Replacements in an antibody Fv modelled against Vps25

The target was vacuolar protein-sorting-associated protein 25 (Vps25) of Dictyostelium discoideum.

Target sequence: MSNQVFQFPPYYHKEPFFTIQPILNTRKKQFQMWQDLILQYCRYYKIYELDINESIKSNSVLFNNEKINRKLSREALKSIIDDIIENGFAEWVDKEKEKEKEKDKDNNNNNRVLIMWRKPDEWASLIYKWVADCGLLNTVLTVWEIQNGDDSKKQEFHQLNTTILMKSLKVLEKQSKCQTFSQDENVGVKFFSI

Starting Fv, with VH and VL each numbered sequentially: VH: QVQLQESGPGLVKPSETLSLTCTVSGGSISYYYWTWIRQPPGKGLEWIGYIYHSGETDYNPSLKSRATISVDTSKNQFSLKLSSVTAADTAVYYCARDTWSFDSSGWDDAFDIWGQGTLVTVSS VL: AIQMTQSPSSLSASVGDRVTITCRASQGIRNYLGWYQQKPGKAPKLLIYAASSLQSGVPSRFAGRGSGTDFTLTISSLQPEDFATYYCLQDYNYPWTFGQGTKVEIK

Computed backbone of the complex, before any changes:
Amino acid sequence: MSNQVFQFPPYYHKEPFFTIQPILNTRKKQFQMWQDLILQYCRYYKIYELDINESIKSNSVLFNNEKINRKLSREALKSIIDDIIENGFAEWVDKEKEKEKEKDKDNNNNNRVLIMWRKPDEWASLIYKWVADCGLLNTVLTVWEIQNGDDSKKQEFHQLNTTILMKSLKVLEKQSKCQTFSQDENVGVKFFSI
Amino acid sequence: QVQLQESGPGLVKPSETLSLTCTVSGGSISYYYWTWIRQPPGKGLEWIGYIYHSGETDYNPSLKSRATISVDTSKNQFSLKLSSVTAADTAVYYCARDTWSFDSSGWDDAFDIWGQGTLVTVSS
Amino acid sequence: AIQMTQSPSSLSASVGDRVTITCRASQGIRNYLGWYQQKPGKAPKLLIYAASSLQSGVPSRFAGRGSGTDFTLTISSLQPEDFATYYCLQDYNYPWTFGQGTKVEIK
């Protein structure tokens, strides 16, 4: 395995990068740079979820630059995450509180965020191309085989987050390129030639 | 040391598309904003627009309907296309790096590295 | 768009003179102003950013002042290599806009 570490961009070492900028035009650039950094970092380490409270508590190097003694405040990080969500590259996991928290509707403590450094339609294209290239059209695969099977080991979607994988398969279903079905505790997928 | 160099045809016919490429060497195109600026002969400077390596762009409203800036990170290049050109588009075209400069007053942008410029003449 | 007006449009000066160039913005831009030097046939070169901060490698005879709408660039003792055209640029709001330039010529 490579012992490489993520190479941070030059702007990560600039003190004002860690403080929300007051001028709107500058703040838009700042937020674009933070989005880019967060997505690249998460792609490098194959991170699909961030826990905001744990990231701050652990002094994660993504948000805490010890060399210059600067870190994002919780408020700043939340603002940056909200912007990433608005741009379609992330979503709150905690929003699915309806099952156990339907009576606690004033709980606004969003904390875990799904990071989609590659969007579901792009994952869908990669998966479909692989199925076609391997001669697996018109056969049934399990979701587990796509994520964890020996035949997918070299593919970027190997060990893909299950939520993102299911979103990607939904994209293909809407395009009539596959159909999912449940069998016992497994999810199967049949991919179609078009 | 980072260097920028413009390339493209020096002569373009009216109504056609001007196409220029800026090649970045000695550094990565990632992490900075990249800008096109032009200067008609004997006149001042006009900001055309920028691109970030993610594909984010913005343009001078005076040129927005005709200008397209694109980036190819695999080649470490960004490009300008300006459609429907006229003699008024004759200028020296510069590419520049927009870098963030800091002092006690905070974040400011500046063009710290420029290409040498390339003259594009629009003529029959 | 924010308009930047420089004055004078040109000036003549001798080596050793103190030269002052002004730049006025059509609205407040705080300190989001840069100064650039351009010699004939060359690309512009950054001198000053954030109204008053000297770019690395630029001689200390160059000084920028101002905030809001009124800005100046001063060359305290003009040198032979300082004969050039000078531009201000506002980076407060898009589109970025340059002043029309001030040509500094040898007397």
């Amino acid at each position: 395995m490579s012992n490489q570490v993520f190479q941070f961009p030059p702007y990560y070492h600039k003190e004002p990068f860690f403080t929300i900028q007051p001028i709107l035009n500058t703040r838009k650039k700042q937020f674009q740079m933070w989005q880019d950094l967060i997505l690249q970092y998460c792609r490098y380490y194959k991170i699909y979820e961030l826990d905001i409270n744990e990231s701050i508590k652990s002094n994660s190097v993504l948000f805490n630059n010890e060399k210059i003694n600067r870190k994002l405040s919780r408020e700043a990080l939340k603002s940056i995450i909200d912007d990433i969500i608005e741009n379609g590259f992330a979503e709150w996991v905690d929003k699915e509180k309806e099952k156990e928290k339907e009576k606690d509707k004033d709980n606004n403590n969003n904390n875990r965020v799904l990071i989609m450094w590659r969007k579901p339609d792009e994952w869908a294209s990669l998966i479909y191309k692989w199925v076609a290239d391997c001669g697996l059209l018109n056969t049934v695969l399990t979701v587990w085989e796509i994520q964890n099977g020996d035949d997918s080991k070299k593919q970027e979607f190997h060990q893909l987050n299950t939520t993102i994988l299911m979103k990607s398969l939904k994209v293909l279903e809407k395009q009539s390129k596959c159909q999912t079905f449940s069998q016992d505790e497994n999810v199967g997928v049949k991919f179609f030639s078009i | 040391q980072v260097q920028l160099q413009e390339s493209g045809p020096g002569l373009v016919k009216p109504s056609e598309t001007l196409s220029l490429t800026c090649t970045v060497s000695g550094g990565s195109i990632s992490y900075y904003y990249w800008t096109w600026i032009r200067q008609p002969p004997g006149k001042g400077l006009e900001w055309i627009g920028y691109i970030y390596h993610s594909g984010e762009t913005d343009y001078n409203p005076s040129l927005k309907s005709r200008a397209t800036i694109s980036v190819d990170t695999s080649k470490n290049q960004f490009s300008l296309k300006l459609s429907s050109v006229t003699a008024a588009d004759t200028a020296v075209y510069y590419c520049a790096r927009d870098t963030w400069s800091f002092d006690s007053s905070g974040w400011d942008d500046a063009f710290d590295i420029w290409g040498q410029g390339t003259l594009v003449t629009v003529s029959s | 768009a924010i308009q930047m007006t420089q004055s004078p449009s040109s000036l003549s000066a001798s080596v050793g003179d103190r030269v002052t160039i002004t730049c006025r913005a059509s609205q407040g831009i705080r300190n989001y102003l840069g100064w650039y030097q351009q010699k004939p046939g060359k690309a512009p070169k950054l001198l000053i950013y954030a109204a008053s901060s000297l770019q690395s490698g630029v001689p200390s005879r160059f000084a920028g002042r101002g905030s809001g709408t009124d800005f100046t660039l001063t060359i305290s003792s003009l040198q032979p290599e300082d004969f050039a055209t000078y531009y201000c640029l506002q980076d407060y709001n898009y589109p970025w806009t340059f002043g029309q330039g001030t040509k500094v010529e040898i007397k």

All structures and effects described here were predicted by a model and were not verified experimentally.

The first mutant combined VH W107S with VL R30V+Y94Q+W96T. VH W107 had lain against target P16, F17, Q21, T26, Q30 and M33. VL R30 and Y94 had touched target I23 and N25, respectively, and VL W96 had grazed target N25 and K29. Predicted affinity stood below that of the starting design, which remained the current lead. No reliable pose emerged, possibly because three aromatic side chains were lost together.

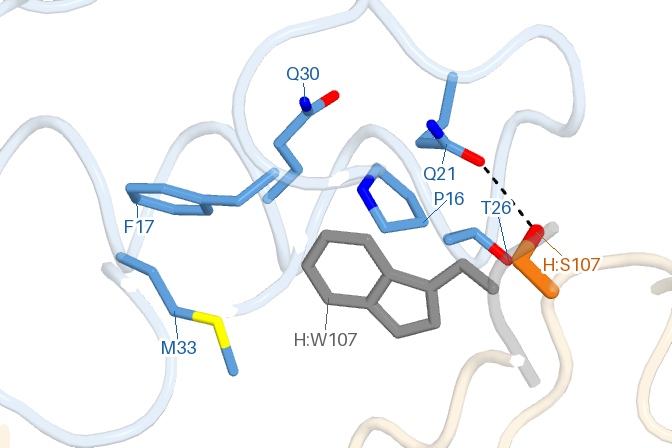
VH W107S by target P16, F17, Q21, T26, Q30 and M33, with the old side chain gray, the new one orange and target residues blue. In every panel, a dashed line is a polar contact in that particular model; the text follows the consensus of the predictions, so the two can differ.

VH Y31M+W100M+W107F altered the same tryptophan along with VH Y31, which had touched target P9, P10, Y11 and Q40, and VH W100, which had touched target P10, Y11, K14 and M33. The set was expected to weaken the complex greatly. The Fv could not be placed with confidence, suggesting that hydrophobicity alone could not substitute for the size and shape of these rings.

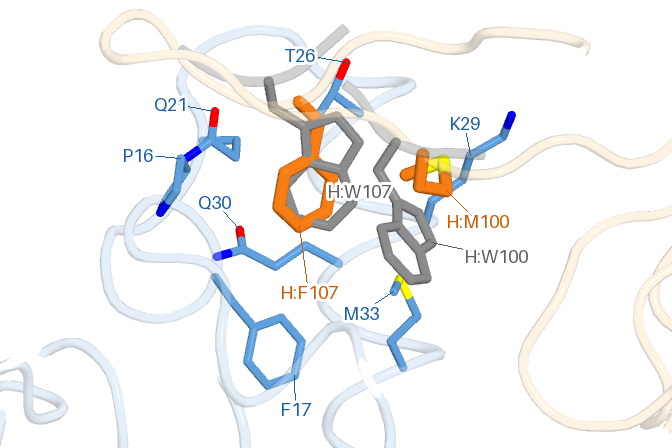
VH W100M+W107F near target P16, F17, Q21, T26, K29, Q30 and M33.

Next came VH H53Y+T99E+W100Y+S101Y+F102E. Besides the VH W100 contacts, VH H53 had hydrogen-bonded to target D36 and VH F102 had covered target K14 and P16; VH T99 and S101 had no stable partner. The model expected improved binding, and this mutant became the current lead. VH Y53 kept the bond to target D36 and added packing, while VH E99 formed a salt bridge with target K14. VH Y100 hydrogen-bonded to target K14 and F17, and VH E102 to the backbone of target E15. These polar contacts probably helped, although no replacement was isolated.

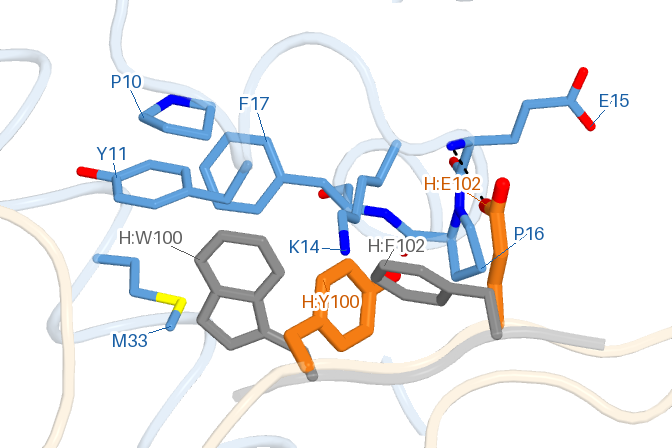
VH W100Y+F102E with target P10, Y11, K14, E15, P16, F17 and M33.

In VH Y31W+D103N+S104P+S105H, only the tyrosine had made steady contact, with target P9, P10 and Y11. The mutant was predicted to bind more tightly and was carried forward. VH W31 kept those partners and also reached target F6, D36, L37 and Q40, while VH H105 brushed target P22. Elsewhere, VH Y32 met target P10, and the VH W107 backbone bonded to target Q21. The larger indole plausibly filled this largely nonpolar patch better, though the other replacements may have shaped CDR-H3.

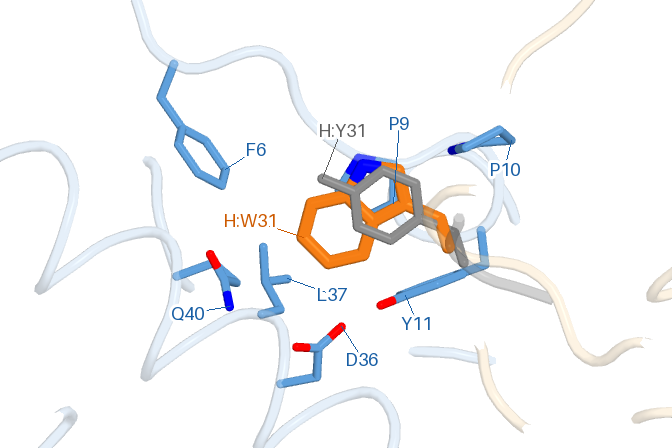
VH Y31W among target F6, P9, P10, Y11, D36, L37 and Q40.

VH W31S+Y53S+W107S changed that indole, the tyrosine on target D36 and the tryptophan between target F17 and M33. In silico, affinity declined steeply relative to the current lead. No dependable pose was found, presumably because serine was too small to cover these surfaces.

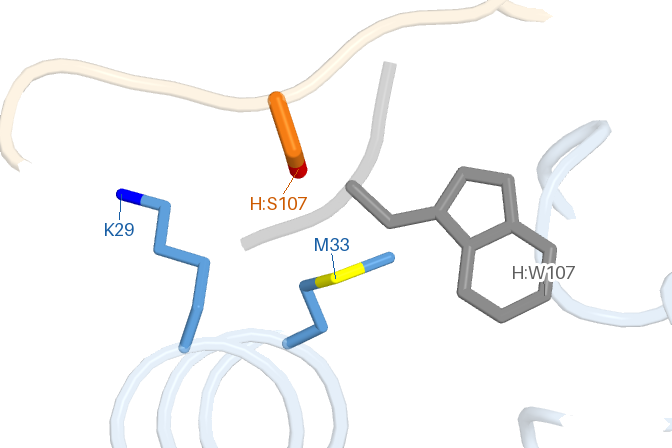
VH W107S near target K29 and M33, with the old binder superimposed on the new pose.

Before VH E56D+E102K+D108Y, VH E56 had touched target Q32, VH E102 had met target P16 and the E15 backbone, and VH D108 had lacked a steady partner. The combination was predicted to be affinity-reducing. VH D56 still touched target Q32 and VH K102 formed a salt bridge with target E15, but VH Y32 left target P10 and VH W107 lost its bond to target Q21. These mixed changes did not identify a cause.

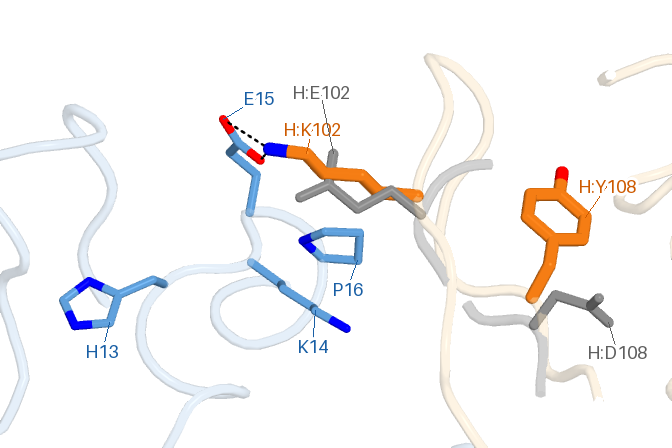
VH E102K+D108Y with target H13, K14, E15 and P16.

VH H105Y alone replaced the histidine that had skimmed target P22. Computed affinity stood about level with that of the current lead, which was retained. The tyrosine only grazed target Q21 and P22, consistent with a peripheral position.

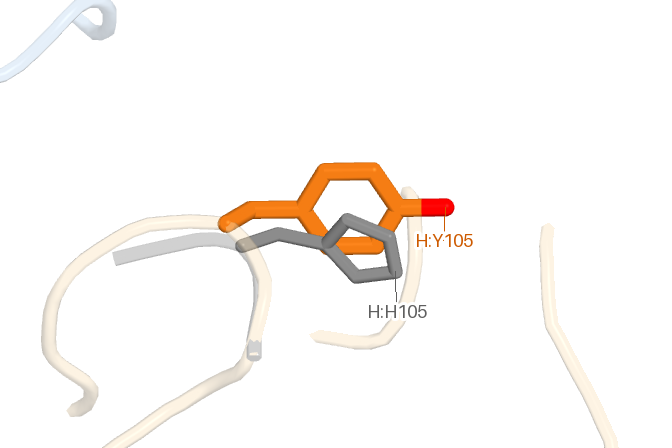
VH H105Y, with no target residue near enough to draw.

VH Y52N+W107N+D109Y again involved the CDR-H3 tryptophan. VH Y52 had hydrogen-bonded to target Y11 and D36, and VH D109 had paired with target K29. The set was expected to weaken the complex severely. No credible pose remained, perhaps because aromatic packing and a complementary charge were removed at once.

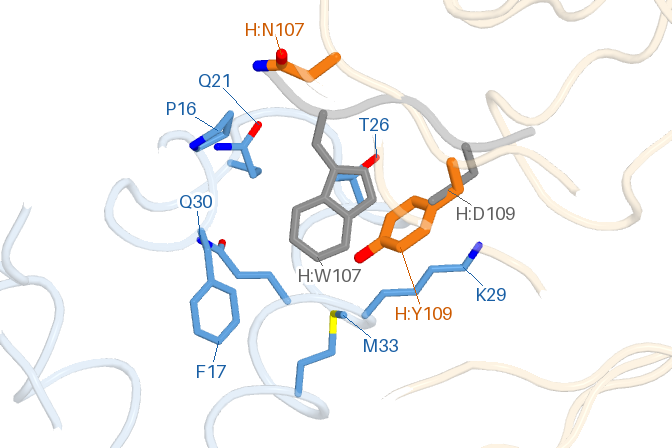
VH W107N+D109Y beside target P16, F17, Q21, T26, K29, Q30 and M33.

VH E102R was then joined with VL G34A+L89Q. The glutamate had contacted target E15 and P16, whereas neither VL residue had a steady partner. The model expected slightly improved binding, making this the current lead. VH R102 formed a salt bridge with target E15, VH Y33 and Y50 gained contacts with target K29, and VH Y53 bonded to target Q40. Since lysine had made the same bridge in a less favorable mutant, charge alone did not explain the gain; the VL replacements may have adjusted loop packing.

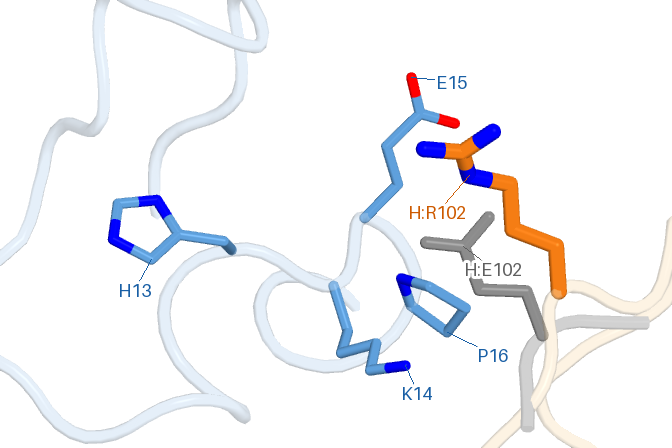
VH E102R with target H13, K14, E15 and P16.

VH S54K+H105Y changed residues that had only brushed target Q32 and P22, respectively. The mutant was predicted to bind about as tightly as the current lead and was not kept. VH K54 lay against target D36, but VH E99 lost its bridge to target K14, so gains and losses may have cancelled.

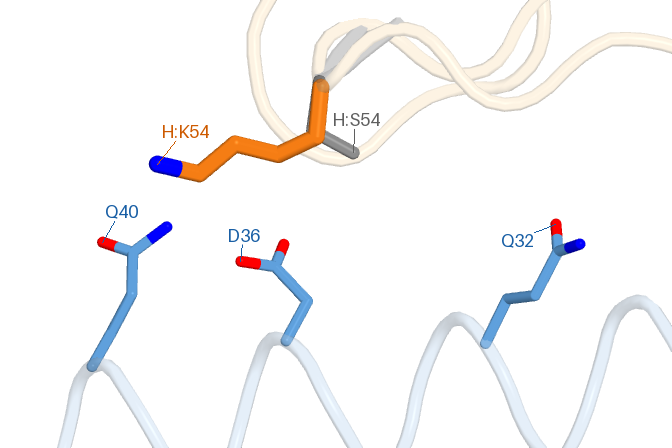
VH S54K near target Q32, D36 and Q40.

In VH Y53S+Y100L, the first tyrosine had hydrogen-bonded to target D36 and Q40; the second had touched target M33 and bonded through its backbone to target K14. In silico, affinity declined relative to the current lead. VH S53 scarcely reached target D36, and VH L100 retained only target M33. The missing hydrogen bonds and lost packing on target P10 were plausible causes, but the two replacements could not be separated.

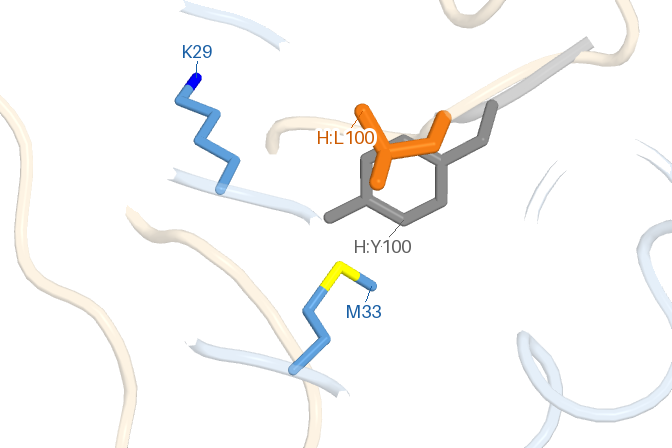
VH Y100L with target K29 and M33.

VH D98E+Y100F varied the same CDR-H3 tyrosine and an aspartate that had paired with target K29. The pair was modelled as roughly affinity-neutral and was not adopted. VH E98 preserved the salt bridge, while VH F100 contacted target Y11, K14 and M33 and kept the backbone bond. Apparently a longer acid was tolerated and the hydroxyl was dispensable.

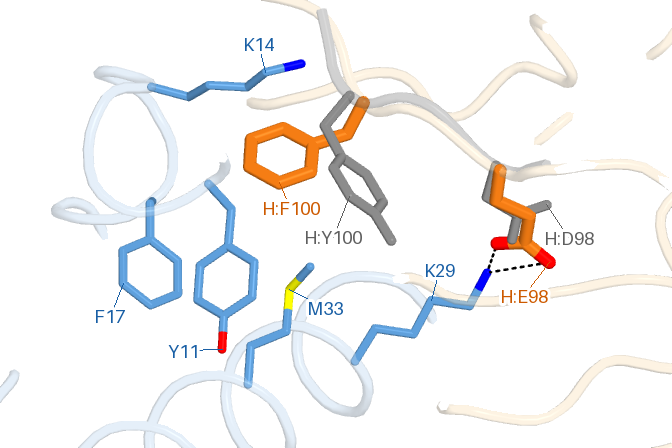
VH D98E+Y100F among target Y11, K14, F17, K29 and M33.

VH Y100I+H105Y revisited the tyrosine by target K14 and M33 and the histidine near target P22. The model expected improved binding, and the mutant became the current lead. VH I100 rested against target K14 and M33 without the backbone bond, and VH Y105 remained marginal. Because VH H105Y had been neutral in an earlier background, isoleucine was the likelier contributor. Its β-branched shape may have suited the site, although the contacts did not establish why.

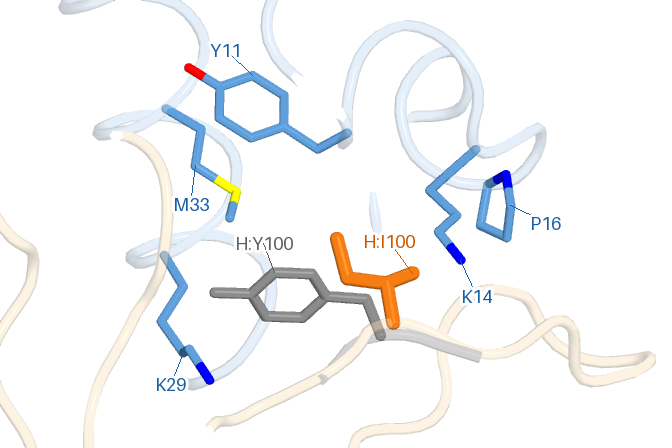
VH Y100I with target Y11, K14, P16, K29 and M33.

VH Y32V+D98W replaced the tyrosine on target P10 and an aspartate bridging to target K29. It was predicted to be strongly affinity-reducing and was discarded. No trustworthy pose was obtained; a bulky, uncharged indole probably suited the lysine poorly, though the lost tyrosine may also have mattered.

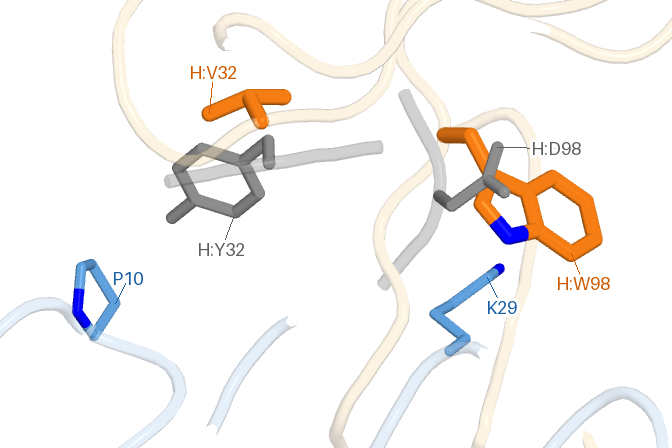
VH Y32V+D98W near target P10 and K29.

The best design overall carried VH Y31W+H53Y+T99E+W100I+S101Y+F102R+D103N+S104P+S105Y and VL G34A+L89Q. It had a confidently modelled interface and was predicted to bind far better than the starting Fv.

Final sequence: VH: QVQLQESGPGLVKPSETLSLTCTVSGGSISWYYWTWIRQPPGKGLEWIGYIYYSGETDYNPSLKSRATISVDTSKNQFSLKLSSVTAADTAVYYCARDEIYRNPYGWDDAFDIWGQGTLVTVSS VL: AIQMTQSPSSLSASVGDRVTITCRASQGIRNYLAWYQQKPGKAPKLLIYAASSLQSGVPSRFAGRGSGTDFTLTISSLQPEDFATYYCQQDYNYPWTFGQGTKVEIK

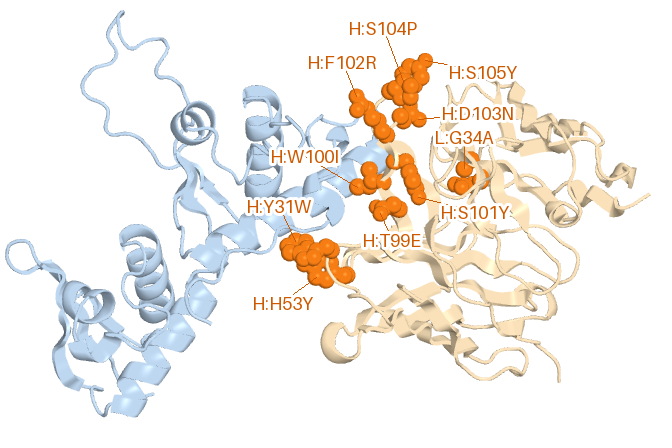
The final complex, with the target pale blue, the binder pale orange and side chains differing from the start as orange spheres.

Overall, the predictions favored tryptophan at VH 31, over target F6, P9 to Y11 and L37, and at VH 107, between target P16, F17 and M33. They favored tyrosines at VH 52 and 53 for hydrogen bonding to target D36, acids at VH 98 and 109 for target K29, and an acid at VH 99 for target K14. Arginine at VH 102, facing target E15, had weaker support and lay near the like charge of target R70. VH 100 suited a hydrophobic side chain, apparently isoleucine in particular, while VL tyrosines 32, 92 and 94 covered target I23 and N25. The predictions argued against shrinking the aromatics at VH 31, 52, 53 and 107 or removing the acids around target K29, although all such changes were tested only in combination.